Nanobody substitutions at a surface of HisH

A glutamate on a helix of HisH, the glutaminase subunit of imidazole glycerol phosphate synthase, faces the CDR2 loop of the nanobody examined here. The complexes described are computer models, and every binding outcome is a prediction drawn from them, with nothing measured.

Target sequence: MIAIIDYGMGNLHSVNKAVERLGYETVVTADPAAILAADGAILPGVGAFGDAMDNLRETGLESVVKQYAASGKPLLGICLGMQLLFDESAEYGQHEGLGLLPGRVVRFQGDYKVPHMGWNKLEVQQSSPLFVGLEEGHVYFVHSYHVQPALASDLLATVDYHQQVTAIVGRGNLFGMQFHPEKSGDLGMQLLAGFLKLAGSAHS

Starting nanobody: QVQLVESGGGLVQAGGSLRLSCAASGFTFSDHAMAWYRQAPGKEREWVAAIGRRGRIKKYADSVKGRFTISRDNAKNTVYLQMNSLKPEDTAVYYCYVLSDEQYWGQGTQVTVSA

Numbering runs sequentially along each chain and follows no antibody scheme. The glutamate is target E58, whose helix also carries D54, N55, R57 and T59. Nearby on the target lie loop residues D6, A30, D31 and G60, and helical residues P32, A33, V64 and Q67. Substitutions always belong to the binder. Each variant is made from the running best, at first the starting nanobody, and compared with it.

1. Q: G52K and R56N both lie in CDR2. Binder G52 only grazes target E58 and T59, while binder R56 hydrogen-bonds to target N55, lies against E58 and bonds to it through the backbone. Is this variant predicted to bind more tightly or more loosely than the running best?

A: Much more loosely, by prediction. The model cannot place it reliably on the target, so there are no new contacts to read. Lysine may crowd the glycine's space and asparagine may lack arginine's reach, but the pair cannot separate these effects.

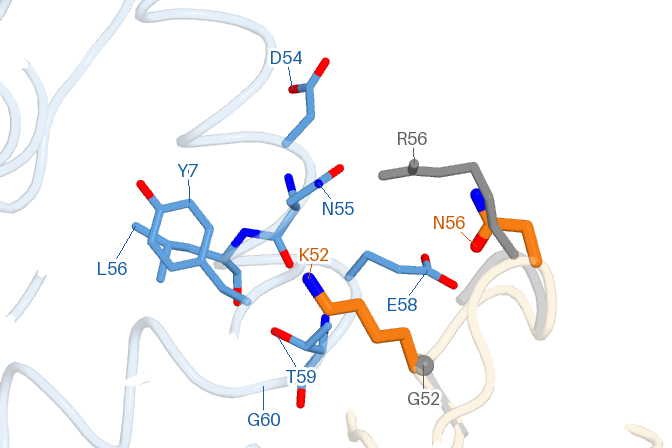
G52K and R56N laid onto the earlier pose near target N55, E58 and T59, with old side chains gray, new ones orange and target residues blue. Each close-up shows one of several predicted models, with close polar atoms joined by dashes; the text follows the consensus of the predictions, so the two can differ.

2. Q: Binder G55, in CDR2, gives a backbone hydrogen bond to target E58. True or false: relative to the running best, G55F is expected to favor binding.

A: False; it is expected to disfavor binding. No dependable pose emerges. Glycine allows backbone angles that strain other residues, so phenylalanine may distort the turn that presents this bond.

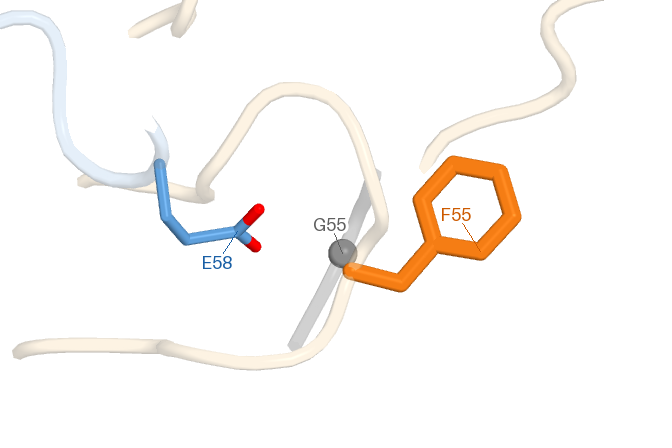
G55F beside target E58.

3. Q: Binder A33, in CDR1, rests against target T59. Is predicted binding preserved in the A33R variant?

A: No, it is predicted to fall sharply, and the docking becomes uncertain. A methyl group fits where two surfaces approach closely, whereas arginine probably has no room there for its length or its charge.

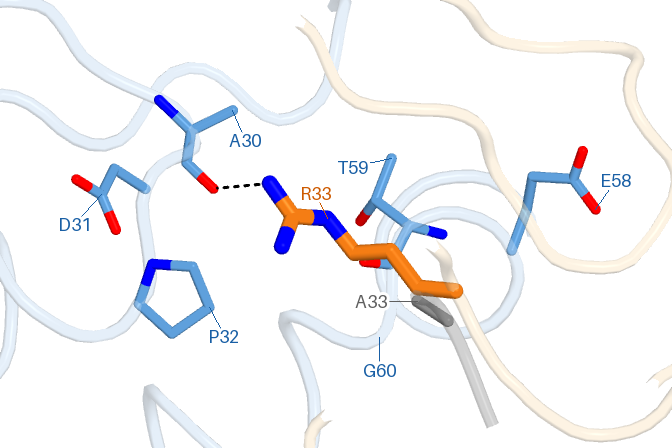
A33R among target P32, E58, T59 and G60.

4. Q: R54Q and R56H replace two CDR2 arginines whose backbones hydrogen-bond to target E58. Binder R56 also lies along E58 and bonds to target N55. Is the pair likely to make the binder stickier?

A: No, it is predicted to be less sticky, with no trustworthy pose. Glutamine and histidine can keep backbone bonds in principle, but they reduce the positive charge facing target D54 and E58. That is a plausible cost, though neither substitution can be singled out.

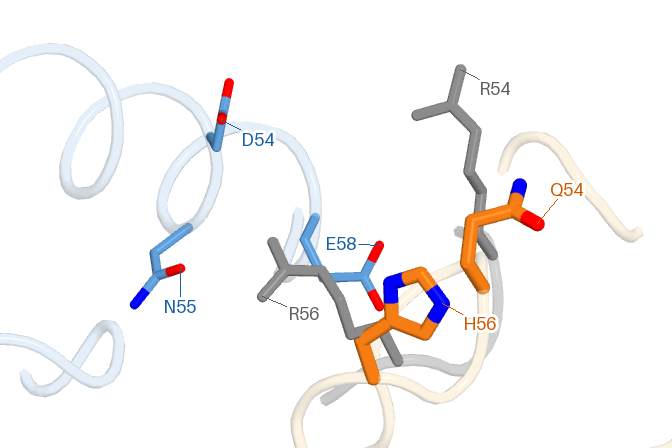
R54Q and R56H near target D54, N55 and E58.

5. Q: G52K now comes alone, at the CDR2 glycine that lightly brushes target E58 and T59. Could it boost the predicted affinity?

A: No, it is predicted to reduce affinity greatly, and the complex has no settled arrangement. This substitution suffices for a loss like that of variant 1. Although lysine complements glutamate in charge, the glycine's faint contact may mark a gap too narrow for such a side chain.

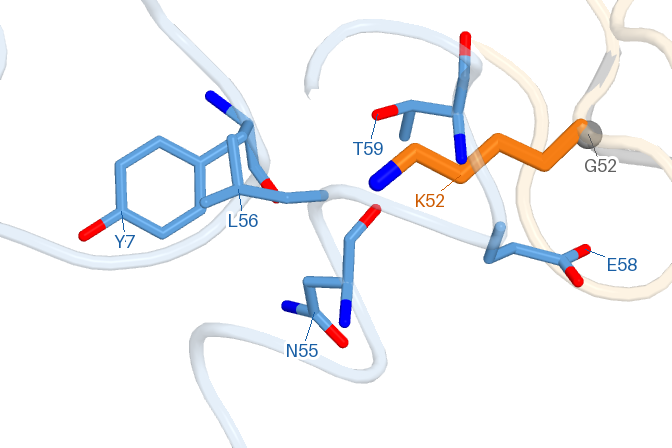
G52K laid onto the earlier pose, near target N55, E58 and T59.

6. Q: R54L and I57V alter CDR2 residues that both bond to target E58 through their backbones. Binder I57 also nestles against target N55, E58 and T59. Does the model expect tighter or looser binding?

A: It expects far looser binding and offers no reliable pose. Leucine removes a positive charge beside an acidic patch, and valine shortens a side chain that fits against the helix. Either or both could be responsible.

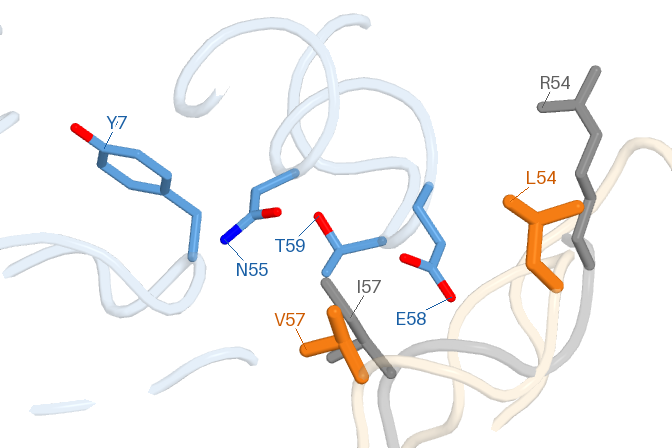
R54L and I57V near target Y7, N55, E58 and T59.

7. Q: R56D reverses the charge of the CDR2 arginine that contacts target N55 and E58. True or false: this is predicted to favor binding.

A: False; it is predicted to disfavor binding. Binder D56 keeps the backbone bond to E58 but loses the bond to N55 and brings its carboxylate close to that of E58. Repulsion and the missing bond probably outweigh the new contacts of binder R54 with target E58 and binder L99 with target P32.

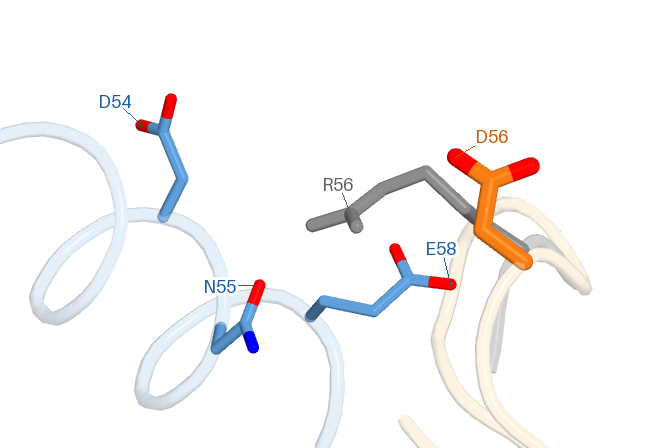
R56D near target D54, N55 and E58.

8. Q: Binder I57, in CDR2, sits against target N55, E58 and T59, with its backbone bonded to E58. Does the I57Q variant preserve binding in the model?

A: No, modelled binding is much reduced, and no convincing pose is found. Although the neighboring target residues are polar, their side chains also contain nonpolar carbon. Branched isoleucine probably covers those surfaces better than flexible, polar glutamine.

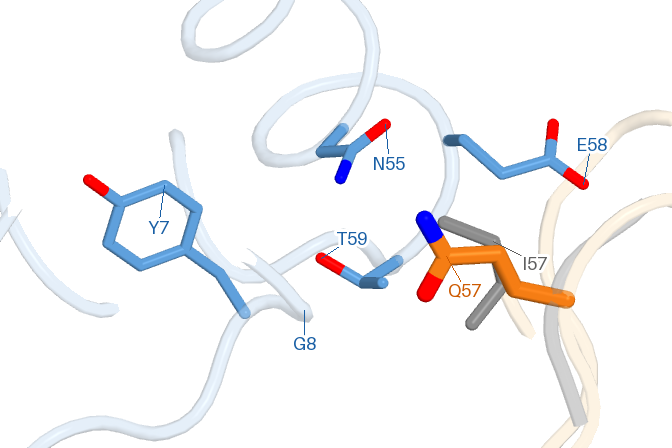
I57Q near target Y7, N55, E58 and T59.

9. Q: A33G removes the CDR1 methyl group touching target T59, and R56S shortens the CDR2 residue that meets target N55 and E58. Are they likely to make the binder stickier?

A: No, it is predicted to be far less sticky, and its position on the target is unresolved. Both substitutions remove atoms from the interface, which could leave gaps, but their separate costs are unknown.

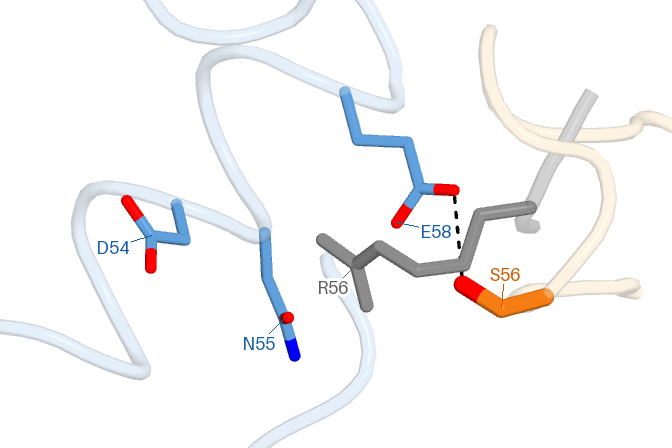
R56S, one of the two substitutions, near target D54, N55 and E58.

10. Q: D31K changes a CDR1 aspartate with no lasting target contact. R53K changes a CDR2 arginine that leans on target R57 and shares a backbone-to-backbone hydrogen bond with target E58. Could the pair boost the predicted affinity?

A: Yes, affinity is predicted to rise, and this variant becomes the running best, carrying both substitutions forward. Binder K53 keeps the backbone bond and lies against E58 instead of R57, while binder K31 still makes no lasting contact. Binder L99 gains contact with target P32, and binder R54 and R56 form salt bridges with target D54 in this model. Moving a positive side chain away from R57 may help, as may making the binder more positive near an acidic site. Neither substitution is tested alone, so the credit stays with the pair.

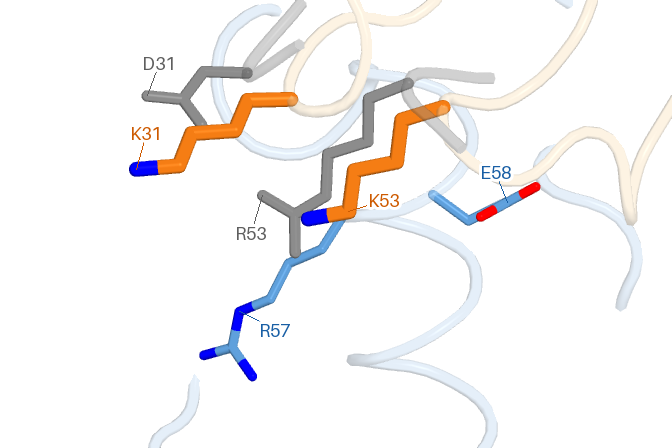
D31K and R53K, with target R57 and E58.

11. Q: R56H replaces the CDR2 arginine that now pairs with target D54 and bonds to target N55 and E58. L99Y replaces the CDR3 leucine touching target P32. Is the predicted binding tighter or looser than that of the running best?

A: The prediction is much looser binding. Binder H56 retains only the backbone bond to E58, and binder R54 also loses its salt bridge with D54. Binder Y99 contacts target P32 and G60 and hydrogen-bonds to the backbone of target A30. The weakened CDR2 network is a plausible cause, but the tyrosine may contribute too.

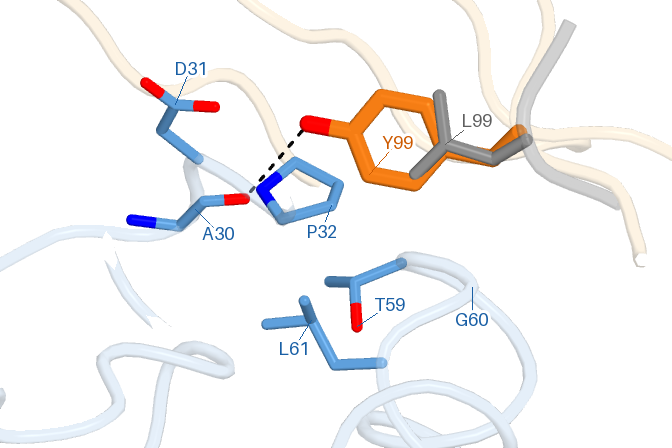
L99Y, one of the two substitutions, near target A30, P32 and G60.

12. Q: G52D puts an aspartate in CDR2 where glycine just skims target E58 and T59. True or false: the model should find this favorable for binding.

A: False; the model finds it strongly unfavorable and cannot dock the variant with confidence. Repulsion from E58 is possible, but positively charged lysine also fares badly here, so lack of space is the simpler inference.

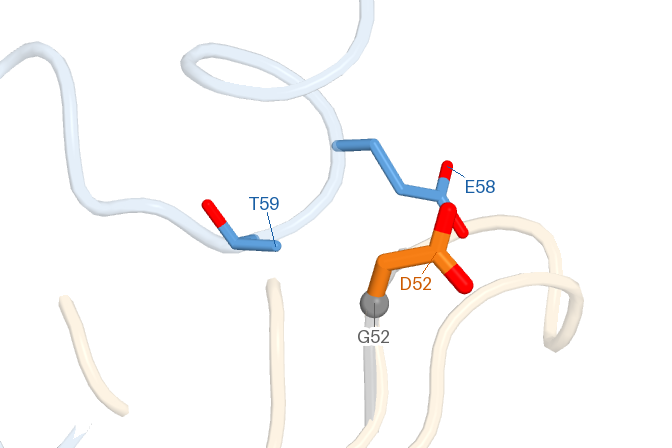
G52D laid onto the earlier pose, beside target E58 and T59.

13. Q: G52L offers an uncharged side chain at the same CDR2 glycine, which scarcely meets target E58 and T59. Is predicted binding preserved?

A: No, predicted binding drops steeply, again without a credible pose. Positive, negative and nonpolar replacements all give large losses. This suggests that having no side chain is what lets the loop take its shape or approach the helix.

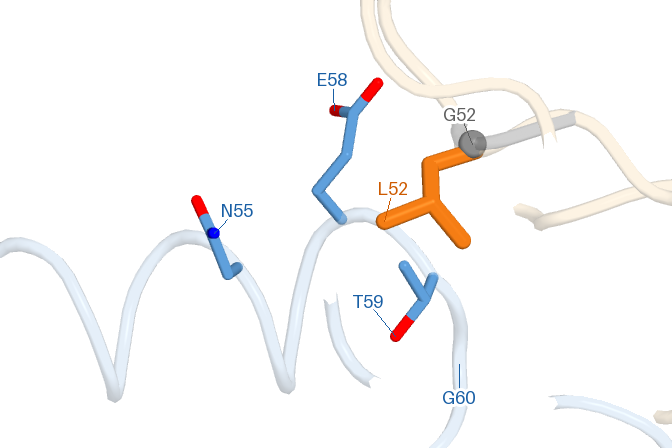
G52L laid onto the earlier pose, near target N55, E58, T59 and G60.

14. Q: A33M enlarges the CDR1 alanine beside target T59, and R56H replaces the CDR2 arginine engaging target D54, N55 and E58. Is this variant likely to be stickier?

A: No, it is expected to be much less sticky, and the model settles on no clear pose. Methionine may crowd T59, as arginine seems to in variant 3. However, R56H appears in other losing variants, so the methionine's share is uncertain.

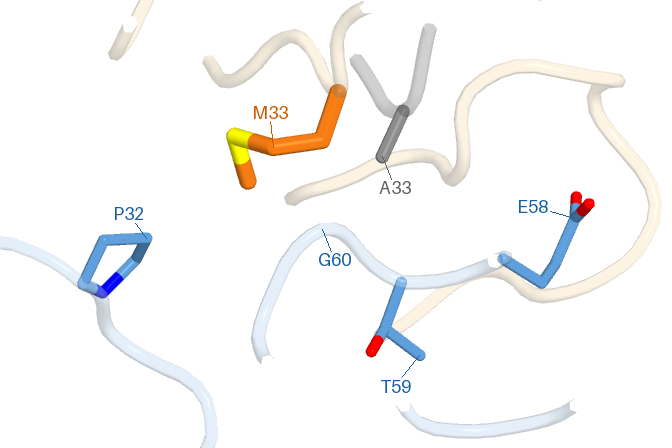
A33M, one of the two substitutions, near target P32, E58, T59 and G60.

15. Q: L99I moves the branch point of the CDR3 leucine that rests on target P32. Could it boost the computed affinity?

A: Yes, computed affinity improves, and L99I joins the running best. Binder I99 keeps the P32 contact and adds target G60, while framework Y37 of the binder gains contact with target A33. Because leucine and isoleucine match in size and are both nonpolar, a better fit of shape is the likely explanation.

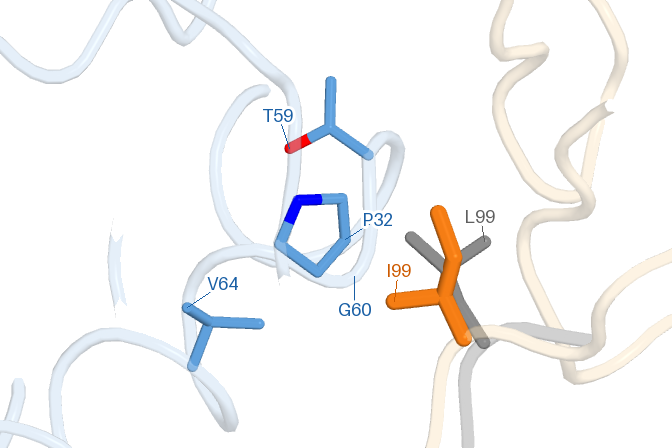
L99I near target P32, T59, G60 and V64.

16. Q: I99Y places an aromatic ring in CDR3 where isoleucine meets target P32 and G60. Is this variant predicted to bind more tightly or more loosely?

A: More loosely, in the prediction, so isoleucine stays. Binder Y99 keeps both contacts and adds a hydrogen bond to the backbone of target A30, but binder Y37 loses contact with target A33. The larger ring may shift the neighboring surfaces enough to cost more than the bond provides.

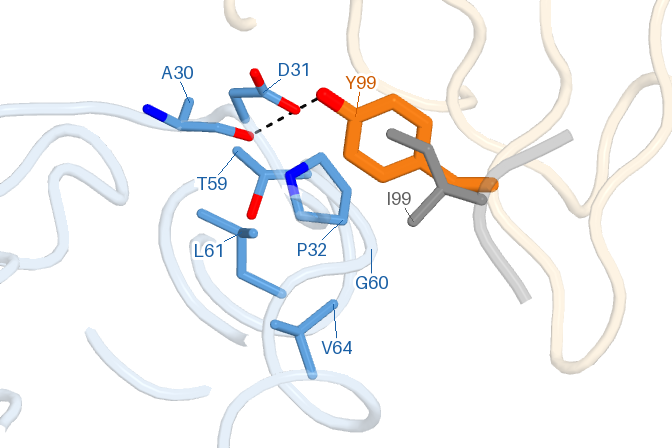
I99Y near target A30, P32, G60 and V64.

The overall best is variant 15, which carries D31K, R53K and L99I. It is predicted to bind far better than the starting nanobody, and its modelled interface is moderately confident.

Final nanobody: QVQLVESGGGLVQAGGSLRLSCAASGFTFSKHAMAWYRQAPGKEREWVAAIGKRGRIKKYADSVKGRFTISRDNAKNTVYLQMNSLKPEDTAVYYCYVISDEQYWGQGTQVTVSA

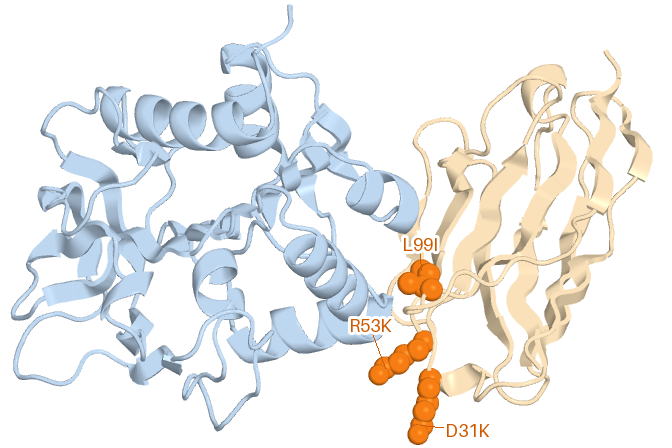
The whole final complex, with the target pale blue, the binder pale orange and the side chains that differ from the start as orange spheres.

The predictions favor a binder whose CDR2 backbone, from position 53 through 57, wraps target E58 in hydrogen bonds. They favor glycine at binder positions 52 and 55, and positive side chains around the acidic helix: K53 against E58, R54 in a salt bridge with it, and R56 reaching target N55. Lysine at binder 31 is supported only in combination with K53.

The favored nonpolar contacts are compact, with binder A33 against target T59, binder I57 along the helix, and binder I99 on target P32 and G60. Other contacts persist but go untested: binder Y37 with target D31 and A33, binder W47 with target A30 and D31, and the salt bridge from binder K59 to target D6. Binder D101 also hydrogen-bonds to target Q67 in the final model. Within the binder, the predictions argue against added bulk at 33, 52 and 55, an acid at 56, glutamine at 57 and tyrosine at 99, even though that tyrosine brings an extra hydrogen bond.